# Designing a nanobody against a Sphingomonas DUF6894 protein

The target is a DUF6894 domain-containing protein from Sphingomonas sp. BK235, and the sequence shown may be just one domain of it. The binding site combines helical surface with strand residues and an adjoining loop. The binder is a nanobody of 124 residues.

Target sequence: MALRFFHLRGVDEVLDQTGCEVDGLDIVRSTALRAARDVMSGDVREGKLDLRLRIDVETQDGAVIYSLPFARAISLFKNAEAA

Starting nanobody: QVQLQESGGGLVQAGGSLKLSCTASGLTVSDYAMGWFRQIARKKREFVASIIGFGGTTNYLDSVKGRFIISRDDAKNTLYLQMNSLKPEDTAVYYCAASEFYDSKTGYIEPEYWGQGTQVTVSS

A model of the two together, with the target as the first chain:
């Protein structure tokens, strides 16, 4: 178990002041994914989706150990474009 | 799936230069922490350089700082190591490495994927 902070970064910044106790790197990965998707879900309700954002996972001593770009957190499916 | 393929190794005289390349498939070099490690005969692999994070922050082993330059070309999905002022003690097998996980304070990466390695030999 280790305390990790899940920050929103990119064109905006919202720092996690509370943190979350996580057990292992698989949990870091899945927690970051959920955090990204939670933000995107709220943003879509407001009519926006900004894939320039990411989740940075930070240790208590300030080291970033993982970064998840929003573009890697979802799949986009679109109609084929006309040639 | 994920493959890292190094090239550019060879024999060079002391004081010379080499540029190593690492072409990636199955991952995007801009999304991963990328680095170079080297293995001097019978020793554990040694961190040489990394390029990490959104801003592409670079980090170097102290003994190569100022002589080696790590970079990446996102359009070619390729990582580079420019090695200048080479010394006999730089003789090693050089490995490209990639990880989703790293340490932004030290620049160390915890490699998840490795290339096959390329030999660099520096003669006196």
């Amino acid at each position: 178990m280790a305390l990790r902070f899940f920050h929103l970064r990119g064109v905006d910044e919202v720092l996690d002041q509370t943190g979350c106790e996580v057990d292992g790197l698989d949990i870091v990965r899945s927690t970051a994914l959920r955090a990204a998707r939670d933000v995107m879900s709220g943003d879509v309700r407001e009519g926006k989706l900004d894939l320039r954002l990411r989740i940075d996972v930070e240790t208590q001593d300030g080291a970033v150990i993982y970064s998840l770009p929003f573009a890697r957190a979802i799949s986009l499916f679109k109609n084929a474009e006309a040639a | 799936q994920v493959q890292l393929q190094e090239s550019g190794g060879g024999l060079v005289q002391a004081g010379g230069s080499l540029k190593l390349s690492c072409t990636a498939s199955g991952l995007t070099v801009s999304d991963y922490a990328m680095g170079w490690f080297r293995q001097i005969a019978r020793k554990k692999r040694e961190f040489v350089a990394s390029i990490i994070g959104f801003g592409g922050t670079t980090n170097y082993l102290d003994s190569v700082k100022g002589r080696f330059i790590i970079s990446r070309d996102d359009a070619k999905n390729t990582l580079y190591l420019q090695m200048n002022s080479l010394k006999p003690e730089d003789t090693a097998v050089y490995y490209c490495a990639a990880s989703e996980f790293y340490d932004s304070k030290t620049g160390y990466i915890e490699p998840e994927y490795w290339g096959q390695g390329t030999q660099v030999t520096v003669s006196s």

Residues are numbered sequentially along each chain, not by an antibody scheme. Every structure and binding outcome here is computed rather than measured. Each variant is compared with the parent sequence, the best design up to that point.

## Tyrosine 102 to arginine

In the nanobody's CDR3 loop, Tyr102 rests against the target's Val64 and Ile65, hydrogen-bonds to Ser67, and pairs its backbone with that of Ile65. The arginine variant is predicted to bind more weakly. It keeps its Ile65 contacts but loses Val64 and Ser67, suggesting that a flexible, charged chain covers this strand less well than a ring.

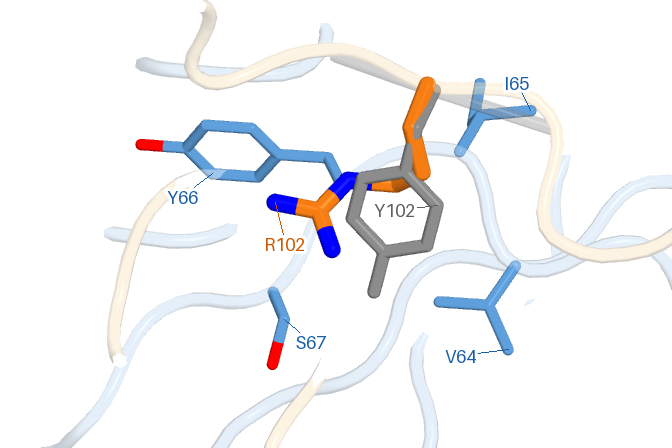
Tyrosine 102 (gray) to arginine (orange), with target residues Val64, Ile65, Tyr66 and Ser67 in blue. Dashes in these pictures mark polar contacts in a single prediction; the description keeps to bonds found in a majority of the models.

## Aspartate 103 to tyrosine

Asp103 of CDR3 only grazes the target's Ala63 and Val64. Tyrosine leaves predicted binding about the same. It hydrogen-bonds to Asp61 and lies against Ala63, while the nanobody's Lys105 and Phe54 also gain contacts. Extra contacts need not improve a design, and the parent sequence stays.

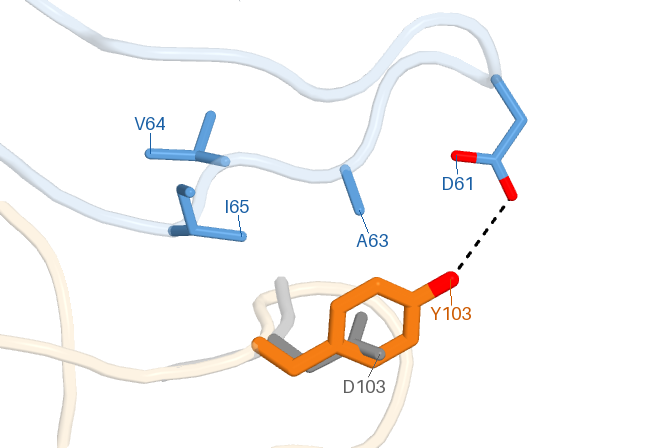
Aspartate 103 to tyrosine, near target Asp61, Ala63, Val64 and Ile65.

## Phenylalanine 101 to leucine

Phe101 of CDR3 nestles among the target's helical Leu25, Val28 and Arg29 and the strand residue Tyr66. Leucine brings a large predicted loss, and no reliable binding arrangement emerges. Although hydrophobic, it probably lacks the reach and flat face needed to fill this space.

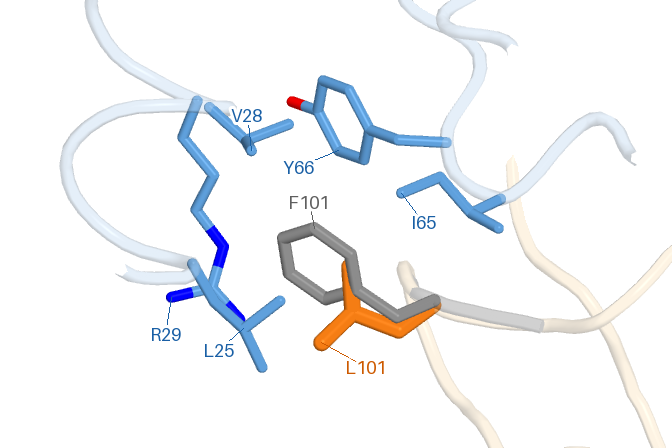
Phenylalanine 101 to leucine, with target Leu25, Val28, Arg29, Ile65 and Tyr66.

## Serine 104 to isoleucine

Ser104 of CDR3 lies against the target's Val64 and hydrogen-bonds to its backbone, including a main-chain pairing. The isoleucine variant is predicted to bind far more weakly. Its position on the target is uncertain, but a bulky, branched, nonpolar group plausibly interferes with this close polar fit.

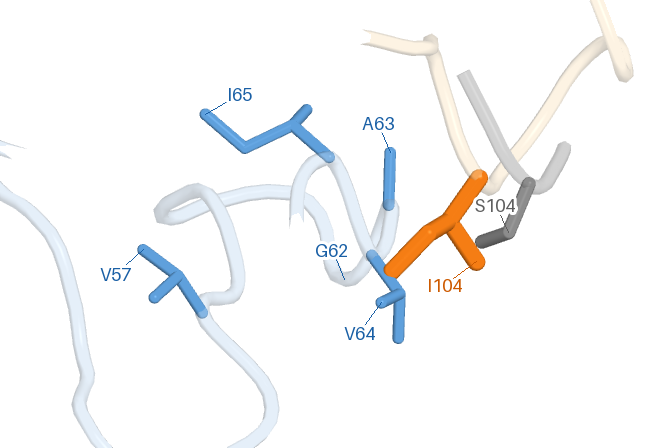
Serine 104 to isoleucine, overlaid on the parent's pose beside target Val57 and Gly62 through Ile65.

## Tyrosine 102 to proline

Tyr102 meets the target's Ile65 with both its ring and its backbone. Proline is expected to hurt greatly, and the complex cannot be modelled with confidence. Proline has no amide hydrogen and restricts the main chain, so it likely disrupts strand pairing as well as removing the aromatic surface.

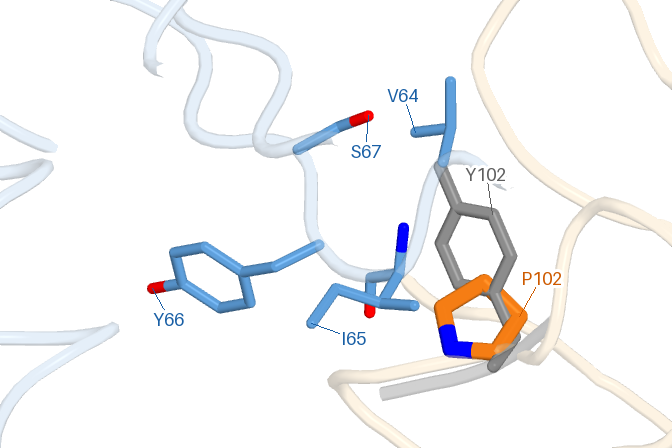
Tyrosine 102 to proline, overlaid on the parent's pose beside target Val64 through Ser67.

## Aspartate 31 to glutamate

Asp31 in CDR1 makes only glancing contact with the target's Pro69 and Arg72. Predicted binding is essentially unchanged with glutamate. The longer chain packs against Pro69 and forms a salt bridge with Arg72, but an exposed ion pair may barely repay the cost of displacing water. The mutation is not kept.

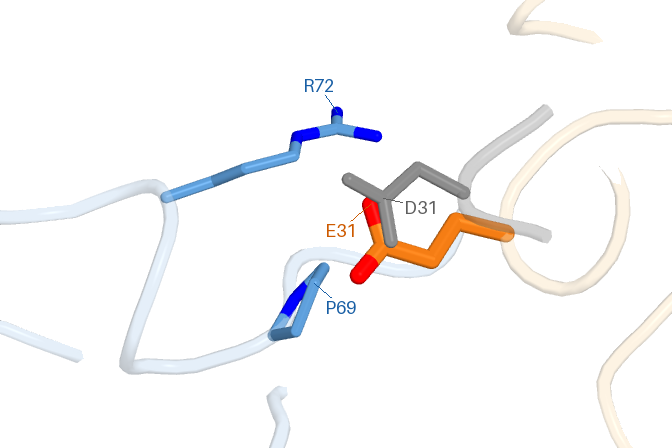
Aspartate 31 to glutamate, beside target Pro69 and Arg72.

## Serine 104 to aspartate

The nanobody's Ser104 sits close against the backbone of the target's Val64. Aspartate gives a predicted gain, and this variant becomes the parent sequence. The Val64 contacts persist, while elsewhere the nanobody's Asp31 forms a salt bridge with Arg72, Phe54 reaches Ser67, and Glu100 hydrogen-bonds to Tyr66. A short polar side chain may help the loop settle where isoleucine does not, although the local contacts alone do not explain the gain.

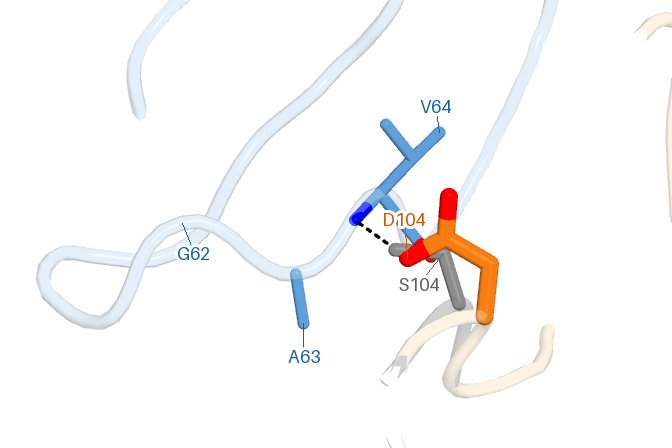
Serine 104 to aspartate, with target Gly62, Ala63 and Val64.

## Phenylalanine 54 to threonine and phenylalanine 101 to leucine

Phe54 of CDR2 now covers the target's Arg54, Ser67 and Pro69, while Phe101 sits between helix and strand. Replacing both causes a large predicted loss, with no dependable model of the complex. Leucine 101 has a similar effect alone, so this variant says little about threonine 54.

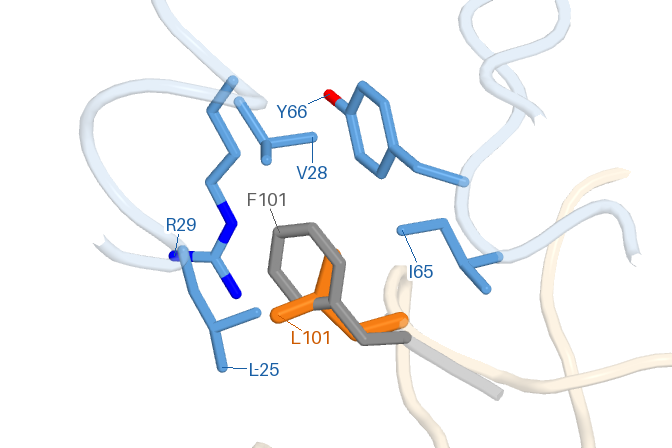
Phenylalanine 101 to leucine in the double variant, with target Leu25, Val28, Arg29, Ile65 and Tyr66.

## Glutamate 100 to lysine

Glu100 of CDR3 forms salt bridges with the target's Arg29 and Arg72, and both packs against and hydrogen-bonds to Tyr66. With lysine, the nanobody is predicted to bind much more weakly and finds no convincing placement. Reversing the charge presumably turns attraction to the arginines into repulsion.

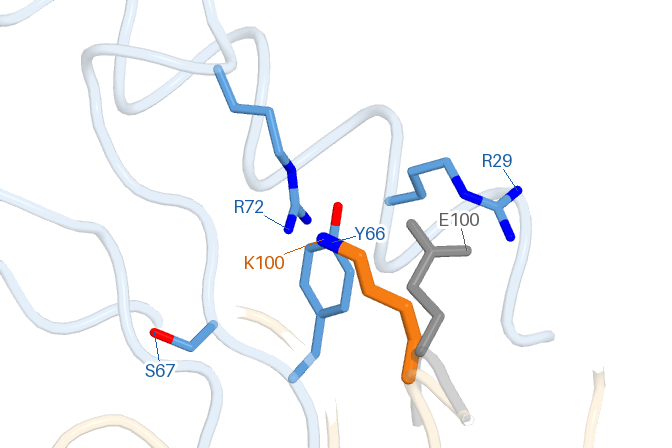
Glutamate 100 to lysine, overlaid on the parent's pose near target Arg29, Tyr66, Ser67 and Arg72.

## Phenylalanine 54 to tryptophan and phenylalanine 101 to tryptophan

The nanobody's Phe54 touches target Arg54, Ser67 and Pro69, and its Phe101 touches Leu25, Val28, Arg29 and Tyr66. Enlarging both rings is expected to hurt. Trp101 keeps the same partners, but Trp54 retains only Arg54. The Asp31 salt bridge and the Glu100 hydrogen bond to target Tyr66 also disappear. The extra bulk may shift the loops, though neither mutation can be singled out.

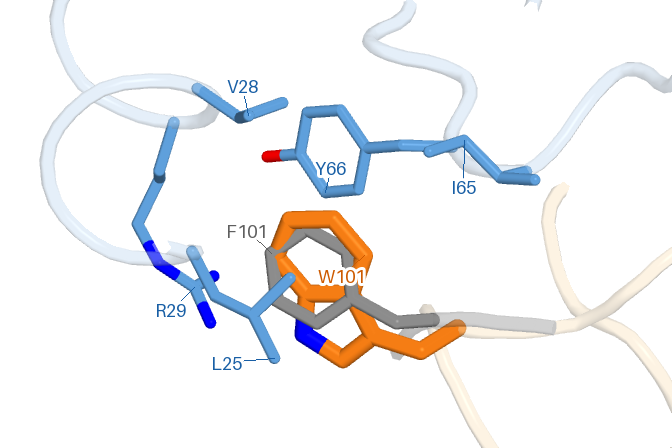
Phenylalanine 101 to tryptophan, with target Leu25, Val28, Arg29, Ile65 and Tyr66.

## Tyrosine 32 to aspartate and phenylalanine 54 to methionine

Tyr32 of CDR1 just brushes the target's Arg72, while Phe54 spans its Arg54, Ser67 and Pro69. This variant is predicted to bind more weakly. Asp32 gains a salt bridge with Arg72, but Met54 contacts only Arg54, and the nanobody's Glu100 loses its hydrogen bond to Tyr66. Lost packing may outweigh the new ion pair, but the two mutations are not tested separately.

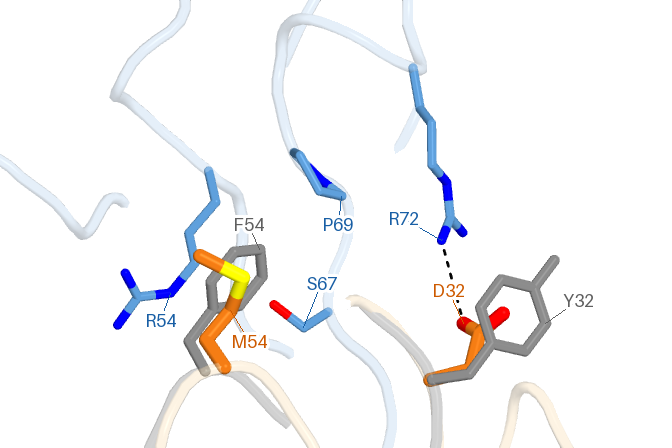
Tyrosine 32 to aspartate and phenylalanine 54 to methionine, with target Arg54, Ser67, Pro69 and Arg72.

## Lysine 105 to isoleucine

Lys105 of CDR3 hydrogen-bonds to the backbone of the target's Asp61 and leans on Ala63. The change to isoleucine is a predicted loss. Ala63 packing survives, but the Asp61 bond goes, as does the hydrogen bond from the nanobody's Glu100 to Tyr66. This target loop seems to prefer a long chain with a polar tip.

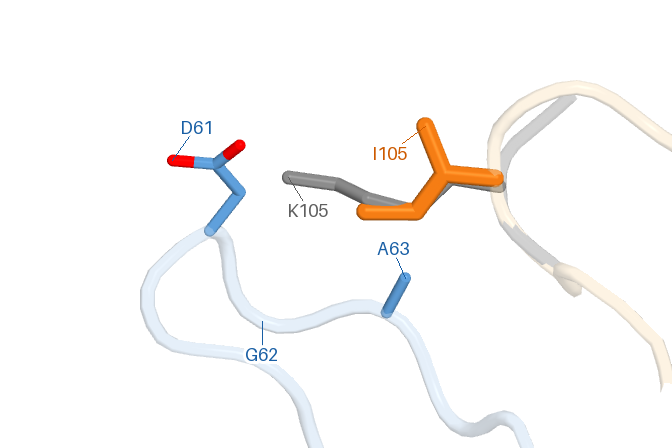
Lysine 105 to isoleucine, beside target Asp61, Gly62 and Ala63.

## Aspartate 31 to leucine and phenylalanine 54 to tryptophan

The nanobody's Asp31 pairs with target Arg72 and shares Pro69 with Phe54, which also meets Arg54 and Ser67. Together these mutations are expected to hurt badly. Yet Leu31 packs against Pro69 and Arg72, with a backbone hydrogen bond to the latter, and Trp54 touches Arg54 and Pro69 and hydrogen-bonds to Ser67. The nanobody's Glu112 even gains a salt bridge with Arg29. Apart from the missing Asp31 ion pair, the contacts offer little explanation.

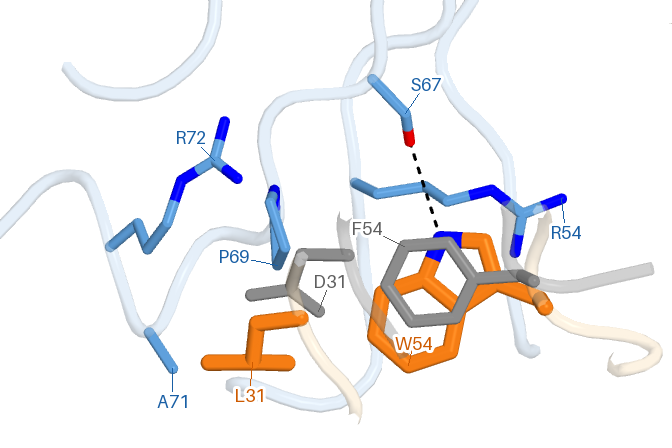
Aspartate 31 to leucine and phenylalanine 54 to tryptophan, with target Arg54, Ser67, Pro69, Ala71 and Arg72.

## Glycine 55 to arginine and tyrosine 102 to phenylalanine

Gly55 of CDR2 has no consistent partner. Tyr102 now lies along the target's Val64, Ile65 and Tyr66, without its earlier hydrogen bond to Ser67. The variant is predicted to bind more tightly, and both mutations enter the parent sequence. Phe102 preserves the packing and the backbone bond to Ile65, so the hydroxyl appears dispensable. However, Arg55 sits near the target's like-charged Arg9, and the nanobody's Glu100 loses its salt bridge with Arg72. The contacts do not explain the gain, and neither mutation can take sole credit.

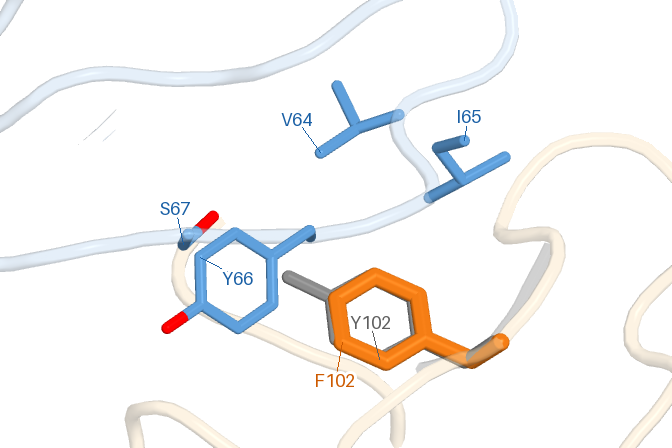
Tyrosine 102 to phenylalanine, along target Val64 through Ser67.

## Aspartate 31 to alanine

Asp31 of the nanobody touches the target's Pro69 and forms a salt bridge with Arg72. Alanine is expected to help, and it joins the parent sequence. Ala31 packs against Ser67 and Pro69, the nanobody's Thr28 reaches Pro69, and the backbone of its Gly26 hydrogen-bonds to Arg72. A small side chain probably lets CDR1 approach more closely than aspartate, glutamate or leucine allows.

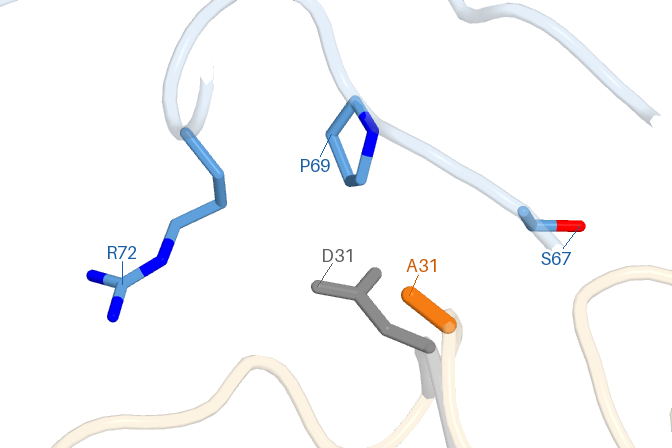
Aspartate 31 to alanine, with target Ser67, Pro69 and Arg72.

## Glutamate 100 to aspartate

The nanobody's Glu100 retains a salt bridge with target Arg29 and packs against Tyr66. Shortening it produces a large predicted loss. Asp100 keeps the same partners, while the nanobody's Thr28 leaves Pro69 and Lys105 picks up Gly62. The shorter chain may pull the loops out of position, but these modest changes hardly account for the size of the effect.

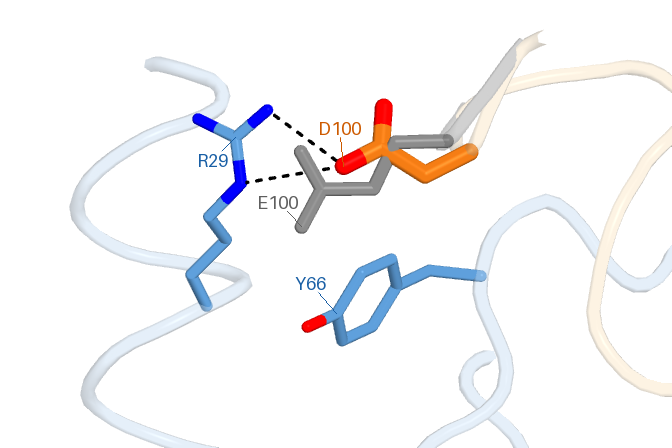
Glutamate 100 to aspartate, with target Arg29 and Tyr66.

## The resulting nanobody

The best design carries aspartate 31 to alanine, glycine 55 to arginine, tyrosine 102 to phenylalanine and serine 104 to aspartate. It is predicted to bind far more tightly than the starting nanobody. In its confidently modelled interface, Arg55 hydrogen-bonds to the backbone of the target's Gly62.

Final sequence: QVQLQESGGGLVQAGGSLKLSCTASGLTVSAYAMGWFRQIARKKREFVASIIGFRGTTNYLDSVKGRFIISRDDAKNTLYLQMNSLKPEDTAVYYCAASEFFDDKTGYIEPEYWGQGTQVTVSS

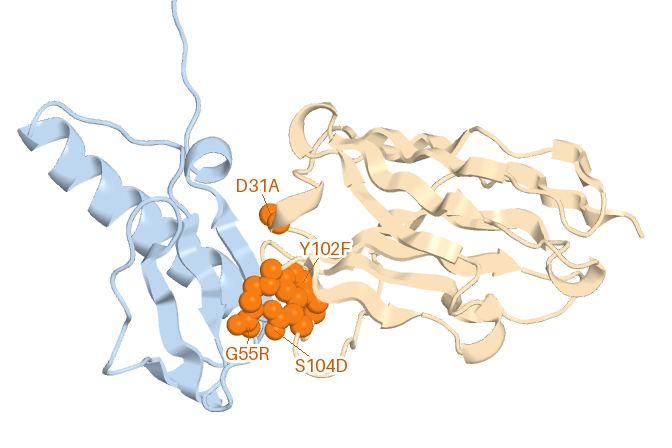
The final complex, with the target pale blue, the nanobody pale orange and the mutated side chains as orange spheres.

## What this target wants from a binder

The predictions favor an interface built around CDR3. Glutamate at 100 supplies the charge and length for the target's Arg29, and phenylalanine at 101 fits among Leu25, Val28, Arg29 and Tyr66. Position 102 calls for an aromatic ring and a backbone free to pair with Ile65. A short polar residue at 104, preferably aspartate, suits the Val64 backbone, and lysine at 105 reaches the Asp61 backbone.

Around this core, the models favor alanine at 31 beside the target's Ser67 and Pro69. They also favor keeping phenylalanine at 54 and adding arginine at 55, though these positions change only alongside other mutations.

The changes to avoid are reversing or shortening Glu100, shrinking Phe101, putting proline or arginine at 102, and placing isoleucine at 104 or 105. New salt bridges to the target's Arg72 bring no dependable predicted gain, and close fit appears to matter more than added contacts.